Client: What is the target, and where does the nanobody sit on it?

Consultant: It is a phage tail assembly chaperone protein (E, or 41 or 14) from the FCB group, possibly a single domain of it. The site spans strands, neighbouring helices and the loop between those helices. All structures and outcomes here come from computation, with nothing measured at the bench.

Client: Here is the target: MDYTLIVPVQKVGGEKIETVTVKESYTGRDTKAIGNSGGEGSAMIALVVAATGLSENTVLNMDARDVRKIVGIAKNFLADGEA

And the starting nanobody: DVQLVESGGGLVQAGGSLRLSCAASGFTFSDSYVYWGRQAPGKGREWVSDISKDGSYPYYASSVKGRFTISRDNAKNTLYLQMNNLKPEDTALYYCVKEPPDSGNPENNVWGQGTQVTVSS

Numbering runs sequentially along each chain, without an antibody scheme. Each step edits the incumbent, the best binder so far. What does Asn109 to Asp in CDR3 do?

Consultant: It brings a predicted gain and is carried forward. Neither side chain holds a steady contact with the target, but binder Glu99 and the backbone of binder Gly104 gain hydrogen bonds to target Asn57. The effect may be indirect, through how CDR3 settles.

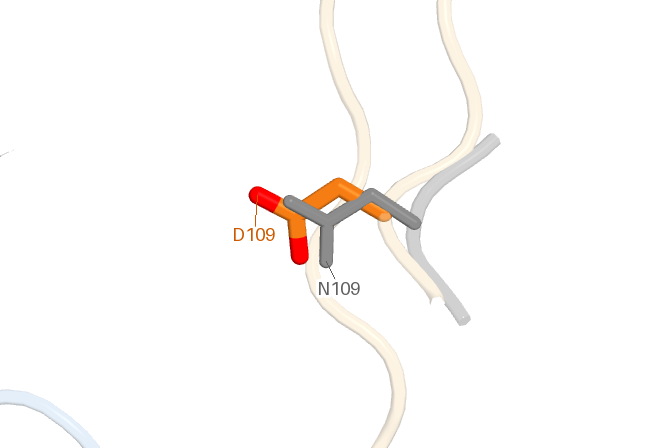
Asn109 to Asp, with the old binder overlaid on the new pose, the old side chain gray and the new orange; target residues, blue in close-ups, are too distant to appear. Only one of the repeated predictions is pictured each time, with dashes for its possible hydrogen bonds; only those that persist from model to model count as bonds in the text.

Client: And Tyr59 to Val, in CDR2?

Consultant: That is far inferior by the score. Tyrosine lies against target Ile17, Val20, Thr52 and Leu54 and hydrogen-bonds to the backbone of Thr21 and Thr52. With valine, the binder cannot be placed reliably, probably because this short side chain offers neither the reach nor the hydroxyl.

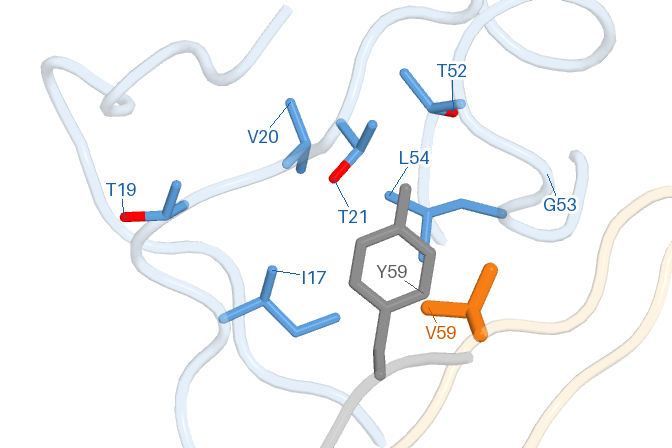
Tyr59 to Val, with target Ile17, Val20, Thr21, Thr52 and Leu54.

Client: What about Pro100 to Leu in CDR3?

Consultant: Predicted affinity increases, making this the incumbent. The backbone hydrogen bond from position 100 to target Asn57 persists, while the one from binder Gly104 disappears. The contacts do not explain the gain.

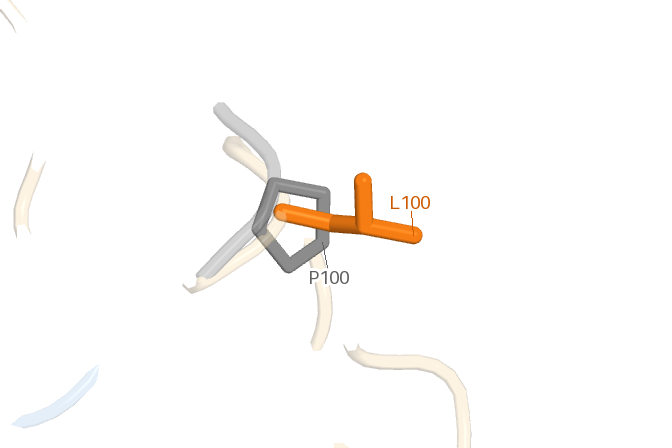
Pro100 to Leu, with no target residue near enough to draw.

Client: How does Tyr59 to Trp fare?

Consultant: It is a predicted loss. Tryptophan touches target Ile17, Gly53 and Leu54 but gives up tyrosine's hydrogen bonds to the target backbone. Binder Tyr57 also loses contact with target Lys23, Thr52 and Gly53, suggesting that the larger ring disturbs its neighbour.

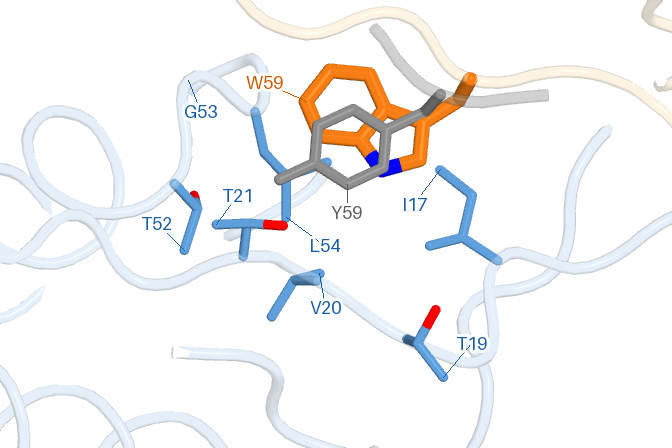
Tyr59 to Trp, with target Ile17, Thr21, Thr52, Gly53 and Leu54.

Client: And Tyr57 to Gln, also in CDR2?

Consultant: It is superior by the score and joins the incumbent. Tyrosine rests against target Thr21, Lys23, Thr52 and Gly53. Glutamine hydrogen-bonds to the backbone of Thr21, Ala51, Thr52 and Gly53, and to the Thr21 side chain. A flexible amide, able to donate and accept hydrogen bonds, seems to suit this exposed backbone better than a ring.

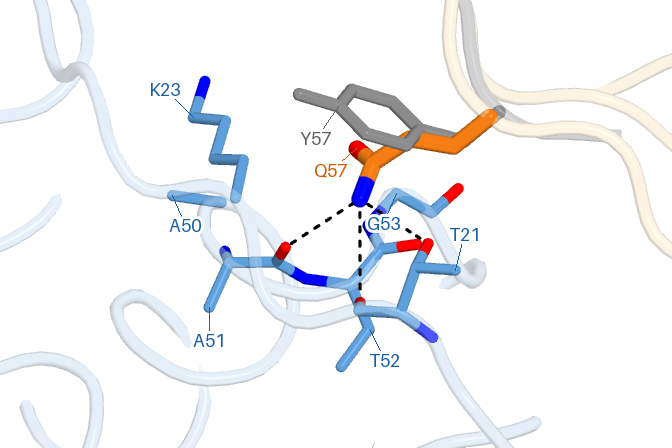
Tyr57 to Gln, with target Thr21, Lys23, Ala51, Thr52 and Gly53.

Client: What happens with Tyr59 to Leu?

Consultant: Predicted affinity decreases. Leucine keeps only the contact with target Ile17, and binder Gln57 loses its bond to the target Thr21 backbone. Binder Ser62 gains hydrogen bonds to target Glu15, apparently without making up the difference. Hydrophobicity alone seems insufficient at position 59.

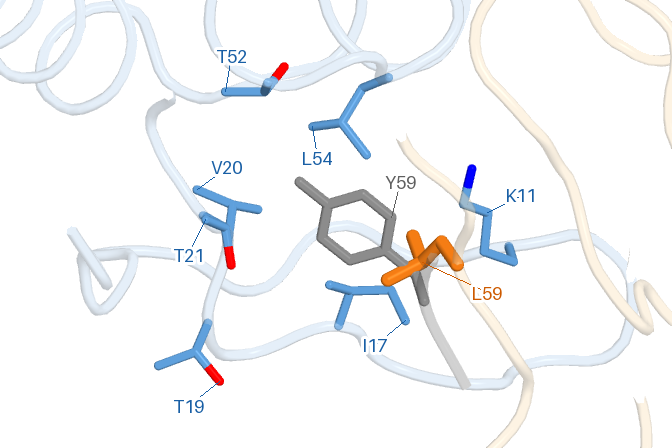
Tyr59 to Leu, with target Ile17, Val20, Thr21, Thr52 and Leu54.

Client: And Tyr33 to Leu, in CDR1?

Consultant: That is predicted to destabilize the complex. Tyrosine covers target Leu54 and Ser55 and hydrogen-bonds to the Leu54 backbone, whereas leucine reaches only Ser55. Binder Glu99 also lets go of target Asn57. This step alone cannot separate the ring's contribution from the hydroxyl's.

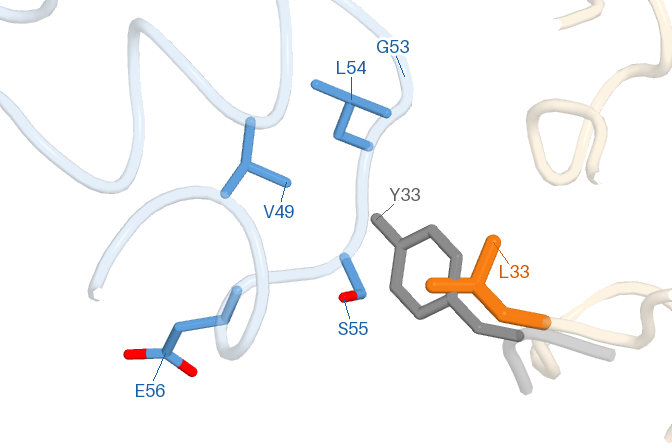
Tyr33 to Leu, with target Gly53, Leu54 and Ser55.

Client: What does Gln57 to Asp do?

Consultant: It causes a large predicted loss. Glutamine's hydrogen-bond network gives way to a model with no dependable binding position. Aspartate is shorter, negatively charged and unable to donate side-chain hydrogen bonds, so it is probably a poor partner for the target's backbone carbonyls.

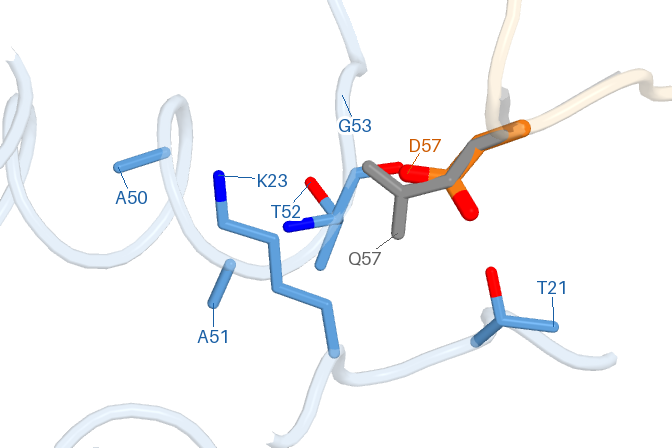
Gln57 to Asp, overlaid on the earlier pose, with target Thr21, Ala51, Thr52 and Gly53.

Client: How about Pro101 to Val in CDR3?

Consultant: Predicted affinity is essentially unchanged, so the incumbent stays. Proline only grazes target Asn57, and valine has no lasting contact. Binder Trp47 loses its packing against target Val12, at no evident cost.

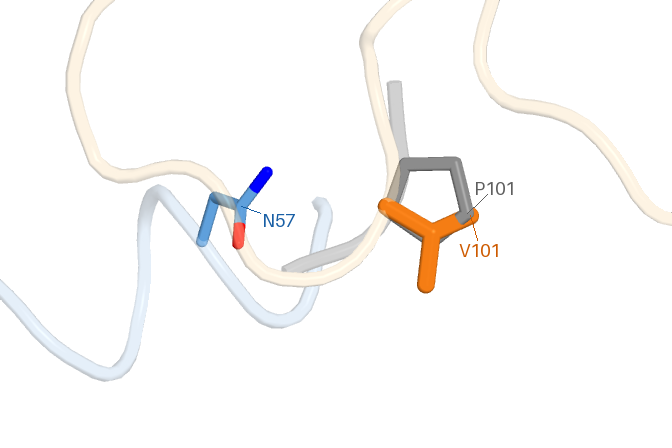
Pro101 to Val, with target Asn57.

Client: And Pro101 to His?

Consultant: It is about level by the score and is not kept. Histidine brushes target Glu56 and Asn57, while binder Tyr33 loses its bond to the target Leu54 backbone. Position 101 looks peripheral, since quite different side chains fare alike.

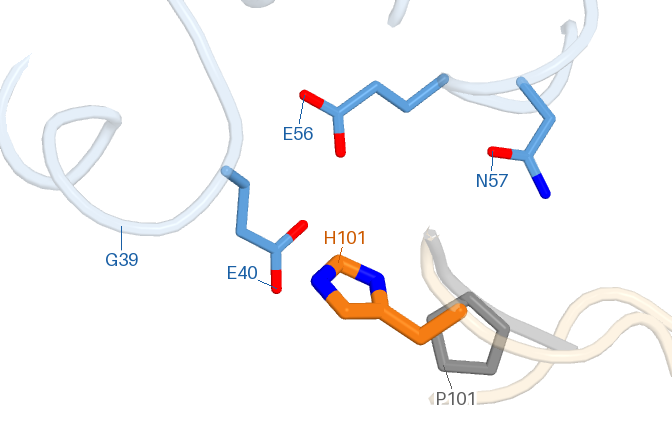
Pro101 to His, with target Gly39, Glu40, Glu56 and Asn57.

Client: What comes of Ser52 to Tyr in the binder's CDR2?

Consultant: The result is inferior by the score. Serine sits against target Gly53. Tyrosine keeps that contact and adds target Val49, and binder Gln57 now packs against Gly53 too. The added contacts do not account for the loss, though the ring may be awkwardly bulky so near the target's loop.

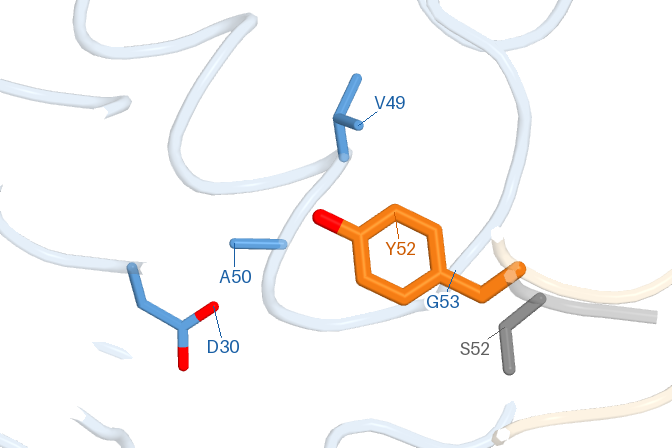
Ser52 to Tyr, with target Asp30, Val49, Ala50 and Gly53.

Client: What about Tyr59 to Trp, now that the binder has Gln57?

Consultant: Predicted affinity decreases sharply. Tryptophan contacts target Ile17, Gly53 and Leu54 and bonds to the Thr19 backbone, but tyrosine's bonds to Thr21 and Thr52 vanish. Binder Gln57 also loses its bonds to the backbone of target Thr21, Ala51 and Thr52. Disrupting that network may be why the edit costs more here than before.

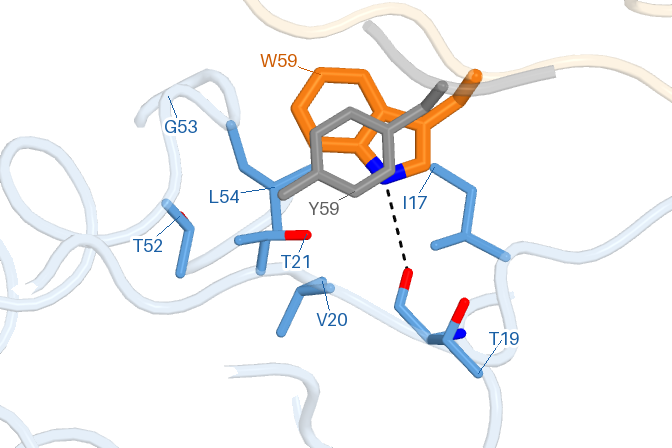
Tyr59 to Trp, with target Ile17, Thr19, Thr21, Thr52 and Leu54.

Client: And Glu99 to Lys in CDR3?

Consultant: It is predicted to destabilize the complex greatly. Glutamate hydrogen-bonds to target Ser55 and Asn57, while the lysine variant finds no convincing placement. Swapping a negative acceptor for a longer, positive donor plausibly spoils the match with those polar groups.

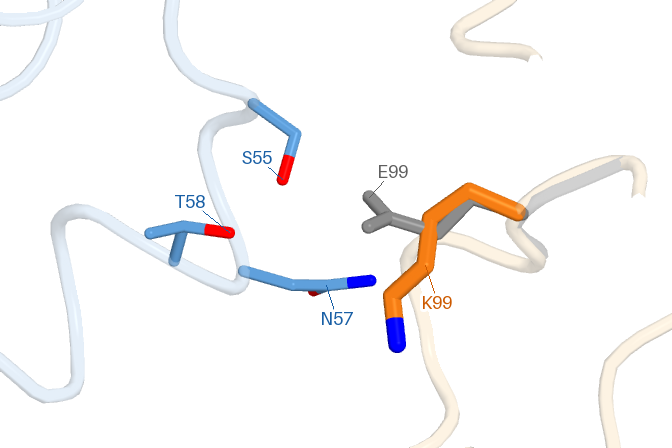
Glu99 to Lys, overlaid on the earlier pose, with target Ser55, Asn57 and Thr58.

Client: How does Tyr59 to Asn do?

Consultant: The predicted loss is large. Asparagine makes only glancing contact with target Thr52 and Leu54, and tyrosine's packing and hydrogen bonds are gone. A polar group apparently needs the ring's length and hydrophobic surface to be useful here.

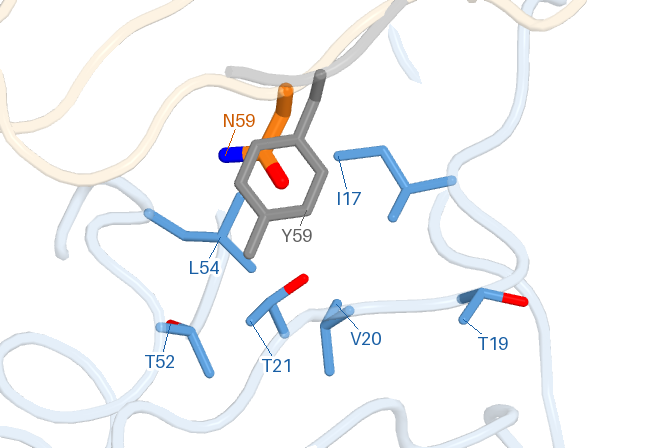
Tyr59 to Asn, with target Ile17, Val20, Thr21, Thr52 and Leu54.

Client: And Tyr33 to Phe?

Consultant: There is no clear predicted gain or loss, so tyrosine stays. Phenylalanine still covers target Leu54 and Ser55, without the hydrogen bond to the backbone. Set beside the leucine result, this suggests that the ring matters and the hydroxyl is dispensable.

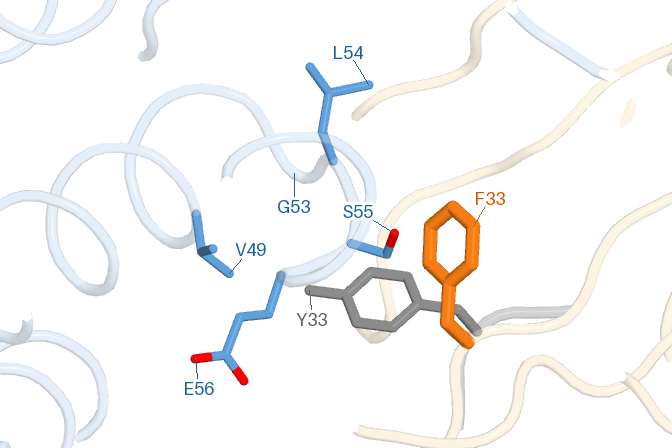
Tyr33 to Phe, with target Gly53, Leu54 and Ser55.

Client: What does Ser103 to His in CDR3 do?

Consultant: It roughly ties with the incumbent by the score and is not adopted. A faint contact with target Asn57 becomes a hydrogen bond from the binder's backbone, while binder Trp47 stops packing against target Val12. These changes may cancel, or both may be minor.

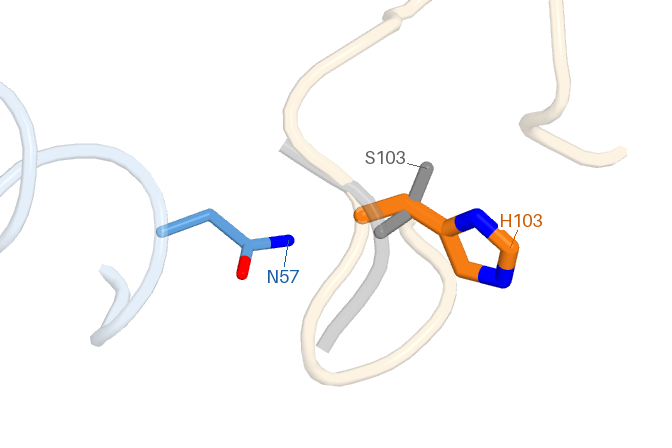
Ser103 to His, with target Asn57.

Client: How about Gln57 to Phe?

Consultant: That edit gives a predicted loss. Like the original tyrosine, phenylalanine lies against target Thr21, Lys23, Thr52 and Gly53 without glutamine's hydrogen bonds. Binder Tyr33 also loses its hold on target Leu54, and binder Trp47 its packing with target Val12. Packing again seems a poor substitute for the amide.

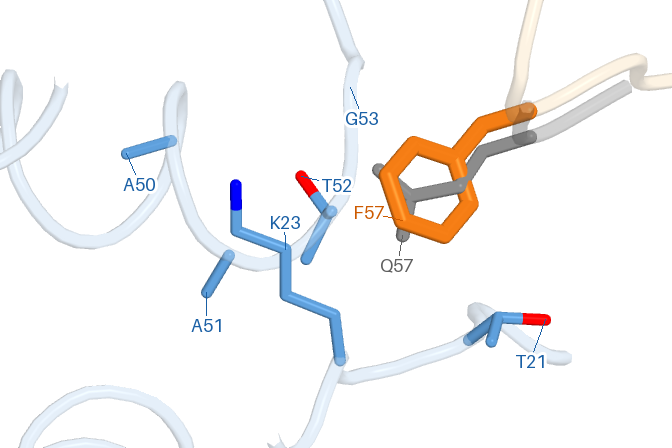
Gln57 to Phe, with target Thr21, Lys23, Thr52 and Gly53.

Client: And Asp102 to Asn in CDR3?

Consultant: Predicted affinity hardly moves, and aspartate remains. The edit removes a negative charge near target Glu56 and preserves the binder's backbone bond to target Asn57. Any repulsion there is presumably weak.

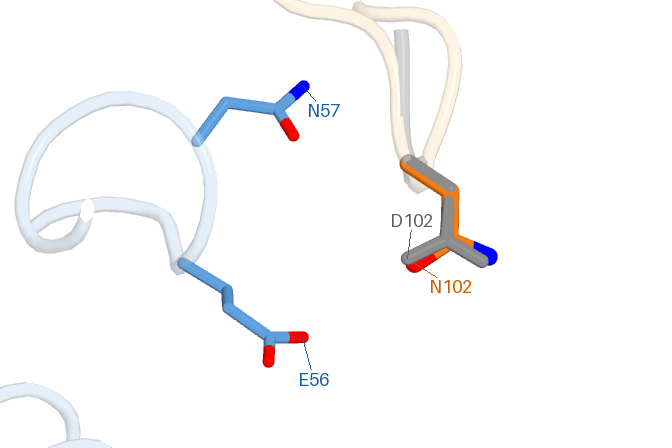
Asp102 to Asn, with target Glu56 and Asn57.

Client: What about Gly104 to Pro, in the same loop?

Consultant: It is about even by the score, leaving the incumbent in place. Glycine skims target Asn57, and proline skims target Asn61 instead. The loop seems to tolerate a stiffer residue here without benefiting.

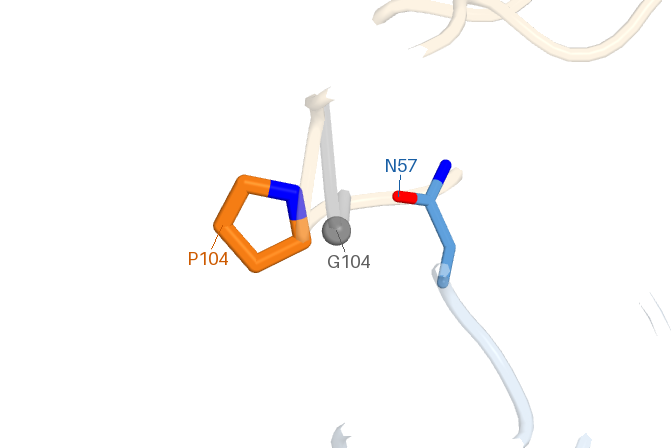
Gly104 to Pro, with target Asn57.

Client: Which design is best overall?

Consultant: The one combining Asn109 to Asp, Pro100 to Leu and Tyr57 to Gln. It is far superior to the start by the score, and its interface is predicted with moderate confidence.

Its sequence is: DVQLVESGGGLVQAGGSLRLSCAASGFTFSDSYVYWGRQAPGKGREWVSDISKDGSQPYYASSVKGRFTISRDNAKNTLYLQMNNLKPEDTALYYCVKELPDSGNPENDVWGQGTQVTVSS

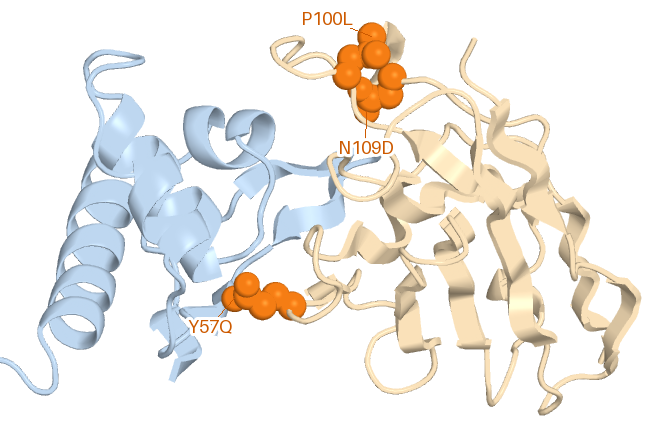
The final complex, with the target pale blue, the binder pale orange and the side chains that differ from the start as orange spheres.

Client: So what does this target want from a binder?

Consultant: The predictions favor tyrosine at binder position 59, with its ring against target Ile17, Val20 and Leu54 and its hydroxyl reaching the backbone of Thr21 and Thr52. Beside it, they favor glutamine at 57 to bond with the target's exposed backbone. They also prefer an aromatic ring at 33, a small residue such as serine at 52, and glutamate at 99 facing target Ser55 and Asn57. Binder Leu100 and Asp109 help, perhaps indirectly.

In the model, framework Trp47 lies along the target strands around Val12, and binder Asp50 forms a salt bridge with target Lys11, though no step tests either. The edits at binder positions 101 to 104 change little. The predictions argue against replacing Tyr59, and against a ring or aspartate at 57, leucine at 33, tyrosine at 52 or lysine at 99.